# Mutations in a nanobody designed against a Shewanella single-strand DNA-binding protein

The starting design is a 125-residue nanobody (VHH) with no reliably predicted position on its target, a single-strand DNA-binding protein from Shewanella. All structures and effects described here come from computational prediction rather than measurement.

Target sequence: MYRGTITLEGNIGQAPAITFLEGNERSRGEKRPILKLNVKYDRLVNGPNNEGLIDKGGVWIAVDYWKKDGPALAQLLQKGMRILVIGEPRAEPWENDQGVMEPGFCITAESISILPRRIASITLEEKAPYQPHAAQVPYQDDSSYEPRY

Starting nanobody: QVQLQESGGGLVQAGGSLRLSCAASGRAASGGIMGWFRQAPGKEREFVAAINLFGGETKYVDSVKGRFTISRDNSKNTVYLEMNSLKPEDTAVYYCGASRFPHVSVTSRRGYRYWGQGTQVTVSS

Residues are numbered sequentially along each chain, not by an antibody convention. Mutations are always in the binder, and each candidate is built on and compared with the current lead, the best design so far.

## 1. Positions 53 and 111

Mutating leucine 53 to phenylalanine in CDR2 and glycine 111 to aspartate in CDR3 gives a weaker predicted binder. The pair adds aromatic bulk and a negative charge, but neither design is placed reliably enough for contacts to explain the decline.

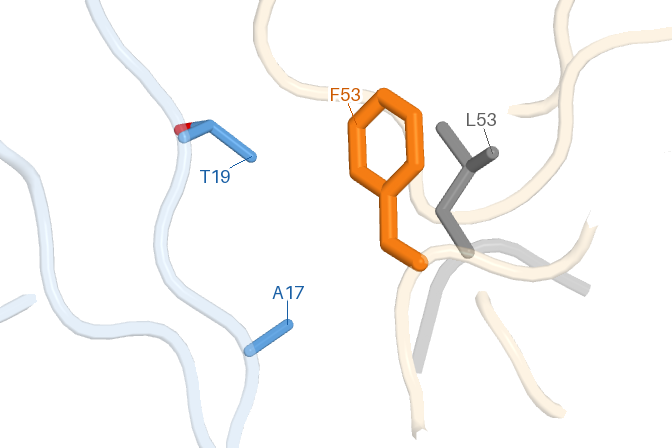
Leucine 53 to phenylalanine, with the old side chain in gray, the new one in orange, and target Ala17 and Thr19 in blue. Only one of the repeated predictions is pictured each time, with dashes for its possible hydrogen bonds; the text goes by what most predictions agree on, which may be fewer bonds.

## 2. Positions 53 and 100

When leucine 53 to arginine (CDR2) and arginine 100 to phenylalanine (CDR3) are introduced, predicted binding is weakened. A positive charge effectively moves between loops, but the pose remains uncertain and offers no explanation.

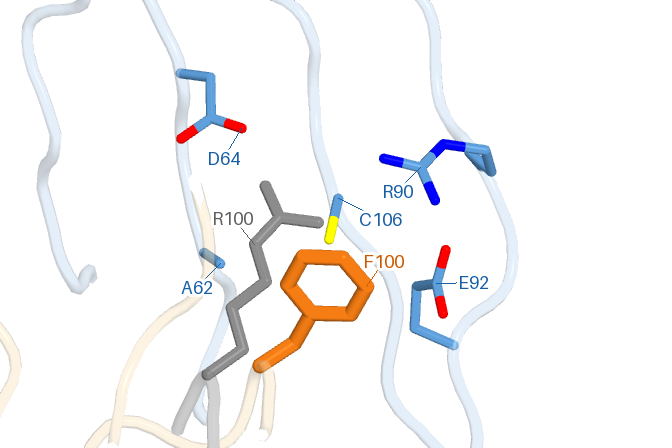
Arginine 100 to phenylalanine, with target Asp64, Arg90 and Glu92.

## 3. Position 100

Arginine 100 to phenylalanine alone is predicted to be a roughly neutral change. There is still no dependable pose, but the comparison suggests that binder Arg53 contributes to the decline in candidate 2. The starting design remains the current lead.

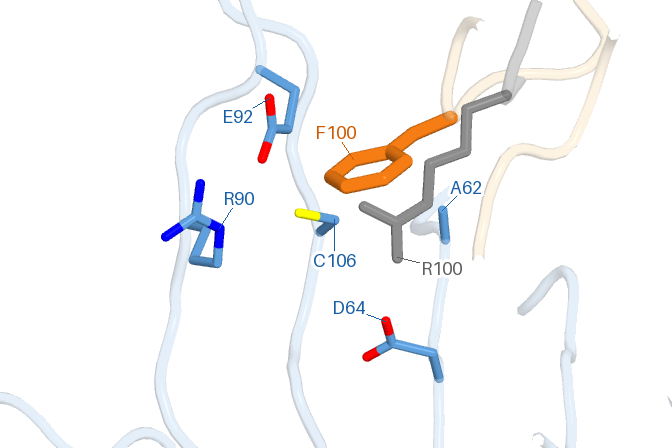
Arginine 100 to phenylalanine, with target Ala62, Asp64, Arg90, Glu92 and Cys106.

## 4. Positions 27 and 31

With arginine 27 to tryptophan and glycine 31 to tryptophan in CDR1, the target is predicted to be engaged better than by the current lead. A defined pose emerges, in which binder Trp27 grazes target Leu21 and binder Trp31 brushes target Lys36, both on strands. Such light contacts explain little, and neither mutation can be credited alone. Both are carried forward.

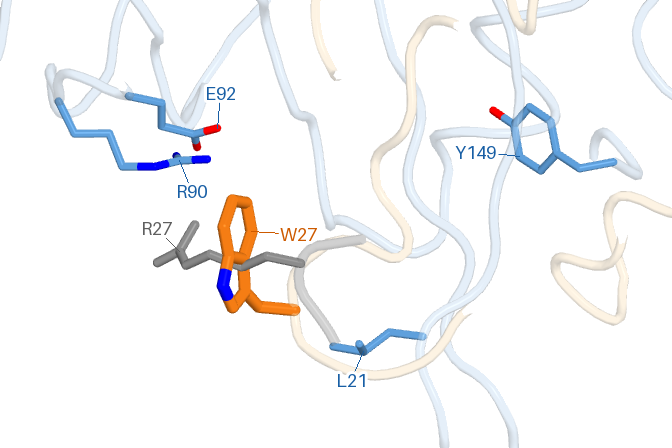
Arginine 27 to tryptophan, with target Leu21, Arg90, Glu92 and Tyr149.

## 5. Position 31

With tryptophan 31 to alanine, the modelled complex seems far more tightly bound. Where the tryptophan only skims target Lys36, binder Ala31 makes a backbone hydrogen bond to it. Binder Trp27, Ser30 and framework Asn74 gain packing against target Arg90, Asp64 and Thr19, respectively, while binder Leu53 loses its packing against target Ala17, Thr19 and Lys36.

The small side chain probably lets CDR1 settle against the strands in a way that an indole ring obstructs. This candidate becomes the current lead.

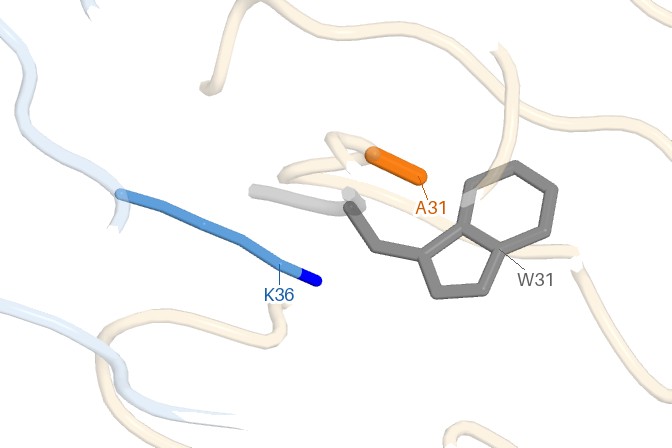
Tryptophan 31 to alanine, with target Lys36.

## 6. Positions 100 and 108

In the candidate combining arginine 100 to glutamate and serine 108 to leucine, both in CDR3, predicted recognition is far poorer. In the current lead, binder Arg100 forms salt bridges with target Asp64 and Glu92 and rests against Cys106, although it lies near the like-charged target Arg90. Binder Ser108 makes no persistent contact.

The candidate has no reliable pose. Glutamate would plausibly be repelled by the two target carboxylates, but the leucine may also contribute.

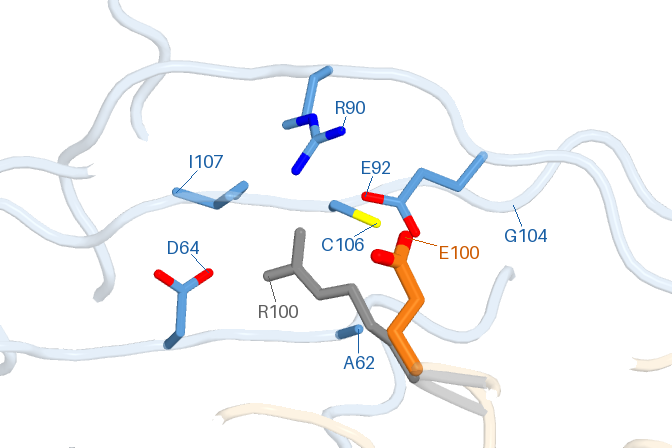
Arginine 100 to glutamate, superimposed on the earlier design's pose, with target Asp64, Arg90 and Glu92.

## 7. Positions 29 and 108

Mutating alanine 29 to proline in CDR1 and serine 108 to alanine in CDR3 gives a much weaker predicted binder, whose placement is uncertain. In the current lead, binder Ala29 lies against target Leu21 and hydrogen-bonds through its backbone to target Lys36. Proline restricts the backbone and may distort this arrangement. It is the likelier cause, since binder Ser108 has no steady target partner, but the effects are not separated.

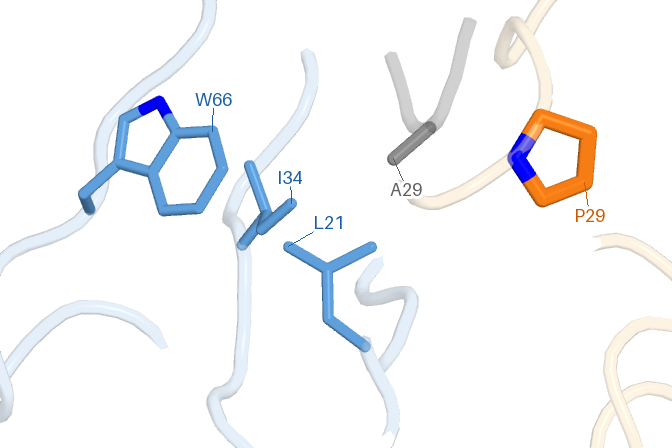
Alanine 29 to proline, with target Leu21, Ile34 and Trp66.

## 8. Positions 104 and 105

When valine 104 to isoleucine and serine 105 to arginine are introduced into CDR3, predicted binding is improved. Binder Ile104 leans on target Trp94, as valine does. Binder Arg105 packs against target Asp97 and hydrogen-bonds to its backbone, whereas serine scarcely reaches this loop residue. Binder Phe54 and Phe101 also gain contact with target Ala15 and Trp60, respectively.

Arginine's reach offers a plausible explanation, although neither mutation is tested alone. Both enter the current lead.

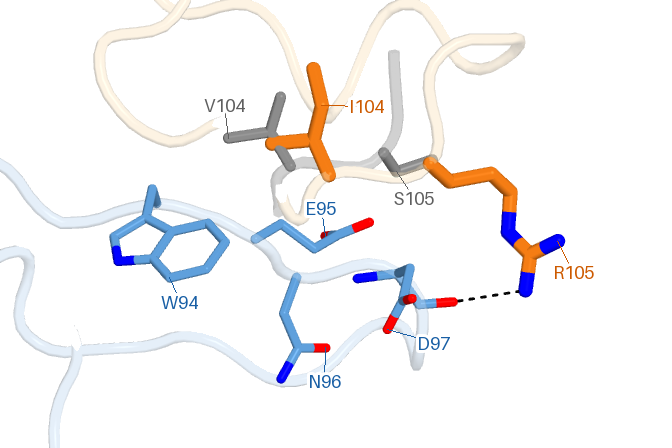
Valine 104 to isoleucine and serine 105 to arginine, with target Trp94 through Asp97.

## 9. Positions 104 and 105

Isoleucine 104 to valine with arginine 105 to proline is expected to make a worse binder. Binder Val104 still meets target Trp94. Binder Pro105 sits against target Trp94 and Asp97 but cannot donate arginine's hydrogen bond. The backbone hydrogen bond between binder His103 and target Asp97 also disappears, and binder Phe101 trades target Trp60 for Glu92. The new packing apparently fails to compensate for a looser hold on the target loop.

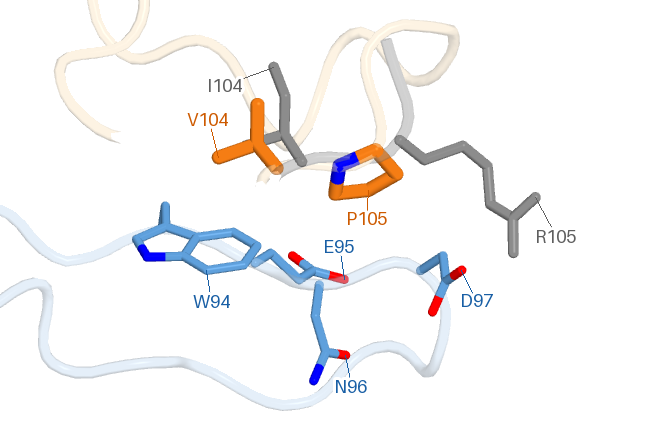
Arginine 105 to proline and isoleucine 104 to valine, with target Trp94 through Asp97.

## 10. Position 101

With phenylalanine 101 to methionine in CDR3, the modelled complex seems far more loosely bound. Binder Phe101 covers a largely nonpolar target patch of Trp60, Ile61, Ala62, Trp94, Gly104 and Cys106, whereas methionine reaches only target Glu92 and Trp94. Binder Pro102 loses contact with target Gln14, and binder His103 loses its backbone bond to target Asp97.

Gains elsewhere, including binder Trp27 against target Trp66, do not offset this. The patch appears to need a broad, rigid ring more than hydrophobicity alone.

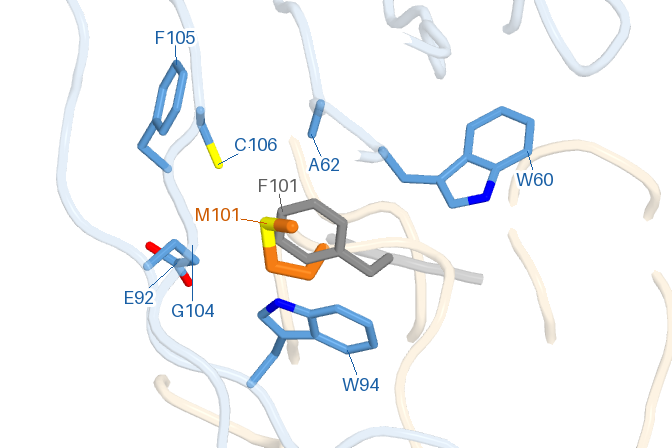
Phenylalanine 101 to methionine, with target Trp60, Ala62, Glu92, Trp94 and Cys106.

## 11. Positions 105 and 114

With arginine 105 to tyrosine and tyrosine 114 to phenylalanine in CDR3, the computed complex seems much more loosely bound, and its pose becomes unreliable. One mutation removes the arginine that holds target Asp97. The other removes the hydroxyl with which binder Tyr114 hydrogen-bonds to target Glu92. Either polar loss, or both, could be responsible.

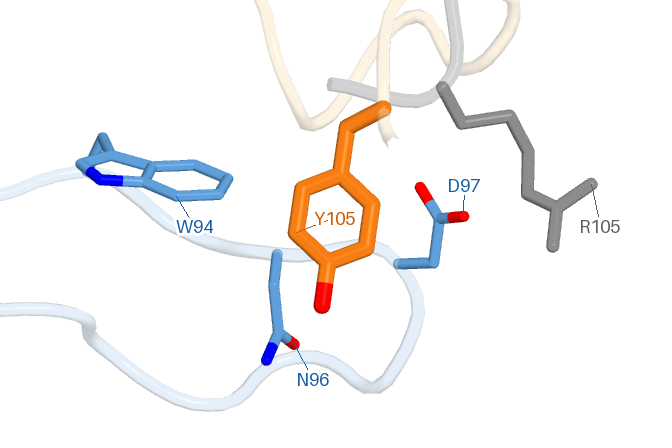
Arginine 105 to tyrosine, with target Trp94, Asn96 and Asp97.

## 12. Positions 52 and 53

In the candidate with asparagine 52 to tryptophan and leucine 53 to phenylalanine, predicted recognition is far poorer. In the current lead's CDR2, Asn52 hydrogen-bonds to target Gln14, and Leu53 lightly touches target Ala17 and Lys36. Adjacent aromatic rings may sacrifice that bond and crowd the surface, but the candidate has no trustworthy pose to confirm this.

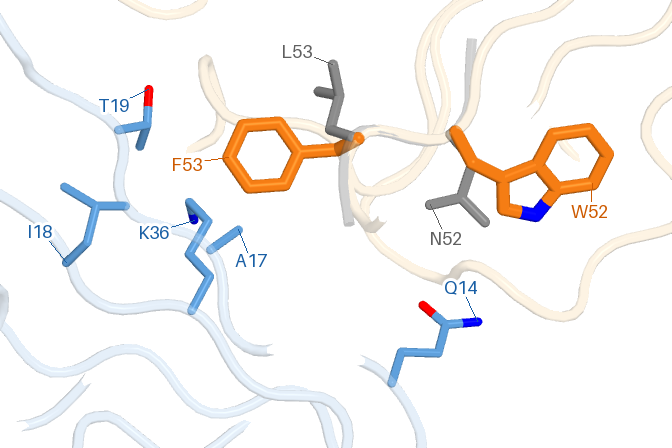
Leucine 53 to phenylalanine and asparagine 52 to tryptophan, with target Gln14, Ala17, Thr19 and Lys36.

## 13. Positions 29 and 53

Mutating alanine 29 to proline and leucine 53 to isoleucine gives a much weaker predicted binder. Binder Ala29 contacts target Leu21 and Trp66, whereas proline keeps only Leu21. Binder Ile53 meets target Lys36 more fully than leucine does, but binder Trp27, Ser30 and Phe54 lose packing against target Arg90, Asp64 and Ala15, respectively. Together with candidate 7, this suggests that proline disturbs CDR1, though neither candidate isolates it.

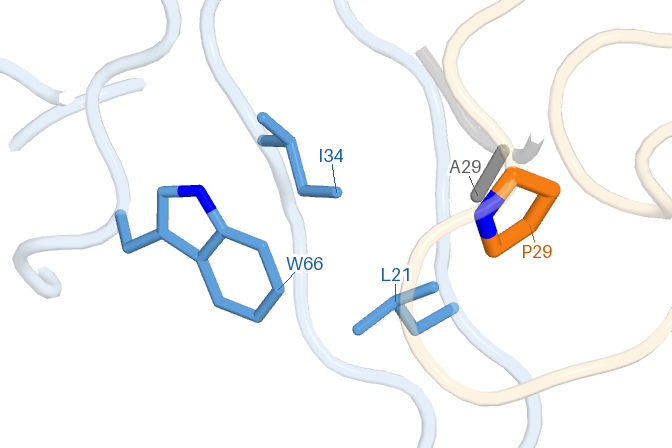
Alanine 29 to proline, with target Leu21, Ile34 and Trp66.

## 14. Positions 27 and 104

When tryptophan 27 to arginine and isoleucine 104 to valine are introduced, predicted binding is essentially unchanged. Binder Arg27 exchanges tryptophan's packing against target Arg90 for a salt bridge with target Glu92, perhaps offset by repulsion from Arg90. Binder Val104 retains contact with target Trp94, and binder Ala29 and Ser30 gain hydrogen bonds to target Lys36 and Asp64.

Valine's apparent tolerance points toward position 105 as the main influence in candidates 8 and 9. The current lead is retained.

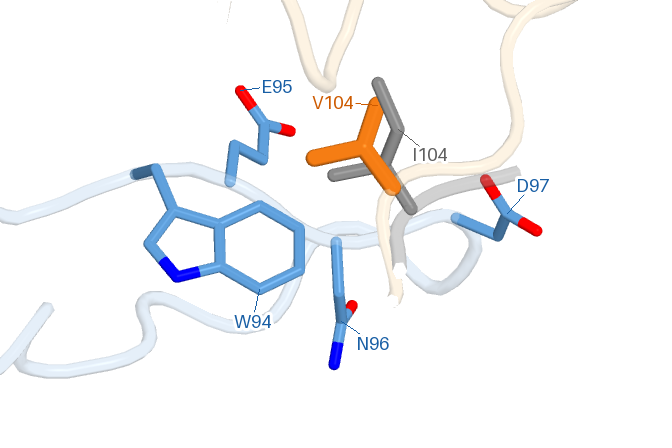
Isoleucine 104 to valine, with target Trp94 through Asp97.

## 15. Position 100

Arginine 100 to lysine is predicted to be about neutral. Lysine keeps the salt bridge with target Glu92 and the contact with target Ala62, but loses the bridge to Asp64 and the packing against Cys106. Binder Ser30 gains a hydrogen bond to target Asp64, which may compensate. Either positive side chain seems to suit this site, and the current lead keeps arginine.

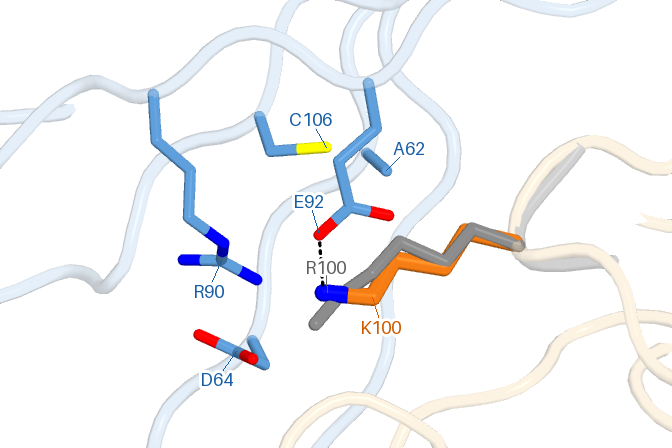
Arginine 100 to lysine, with target Ala62, Asp64, Arg90, Glu92 and Cys106.

## Final design

Candidate 8 is the best overall and is predicted to bind far better than the start. Its net mutations are arginine 27 to tryptophan, glycine 31 to alanine, valine 104 to isoleucine and serine 105 to arginine, and its interface is modelled with confidence.

Final sequence: QVQLQESGGGLVQAGGSLRLSCAASGWAASAGIMGWFRQAPGKEREFVAAINLFGGETKYVDSVKGRFTISRDNSKNTVYLEMNSLKPEDTAVYYCGASRFPHIRVTSRRGYRYWGQGTQVTVSS

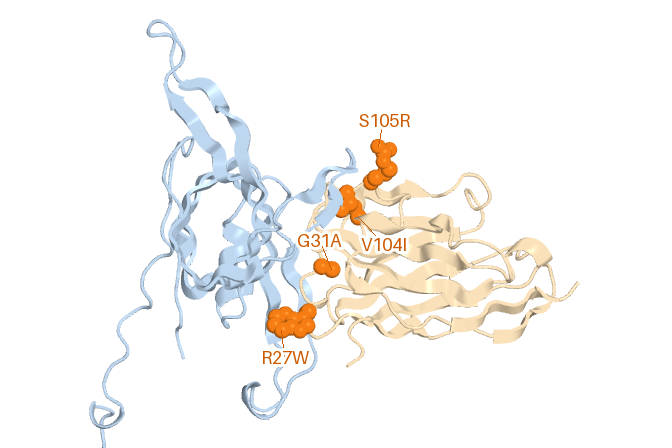
The whole final complex, with the target in pale blue, the binder in pale orange and side chains that differ from the start as orange spheres.

## What this target wants from a binder

The predictions favor a CDR3 that combines aromatic packing with positive charge. Binder position 101 prefers phenylalanine for the patch around target Trp60 and Trp94. Position 100 suits arginine or lysine beside target Asp64 and Glu92, position 104 accepts isoleucine or valine against target Trp94, and position 105 appears to favor arginine reaching the backbone of target Asp97.

In CDR1, alanine is strongly favored over tryptophan at position 31, beside target Lys36, while position 27 seems to accept tryptophan or arginine. Hydrogen bonds from binder Asn52, His103 and Tyr114 to target Gln14, Asp97 and Glu92, respectively, look worth preserving. Further modelled contacts remain untested by mutation: binder Phe54 lies across target Ala17 and Lys36 through Asn38, framework Asn74 and Asn77 bond to target Thr19 and Phe20, and binder Arg110 and Arg113 pair with target Glu95 and Glu92.

The predictions disfavor methionine at binder position 101. On evidence from paired mutations only, they also argue against glutamate at 100, proline at 29 or 105, aromatic bulk at 52 and 53, and tyrosine at 105 combined with phenylalanine at 114.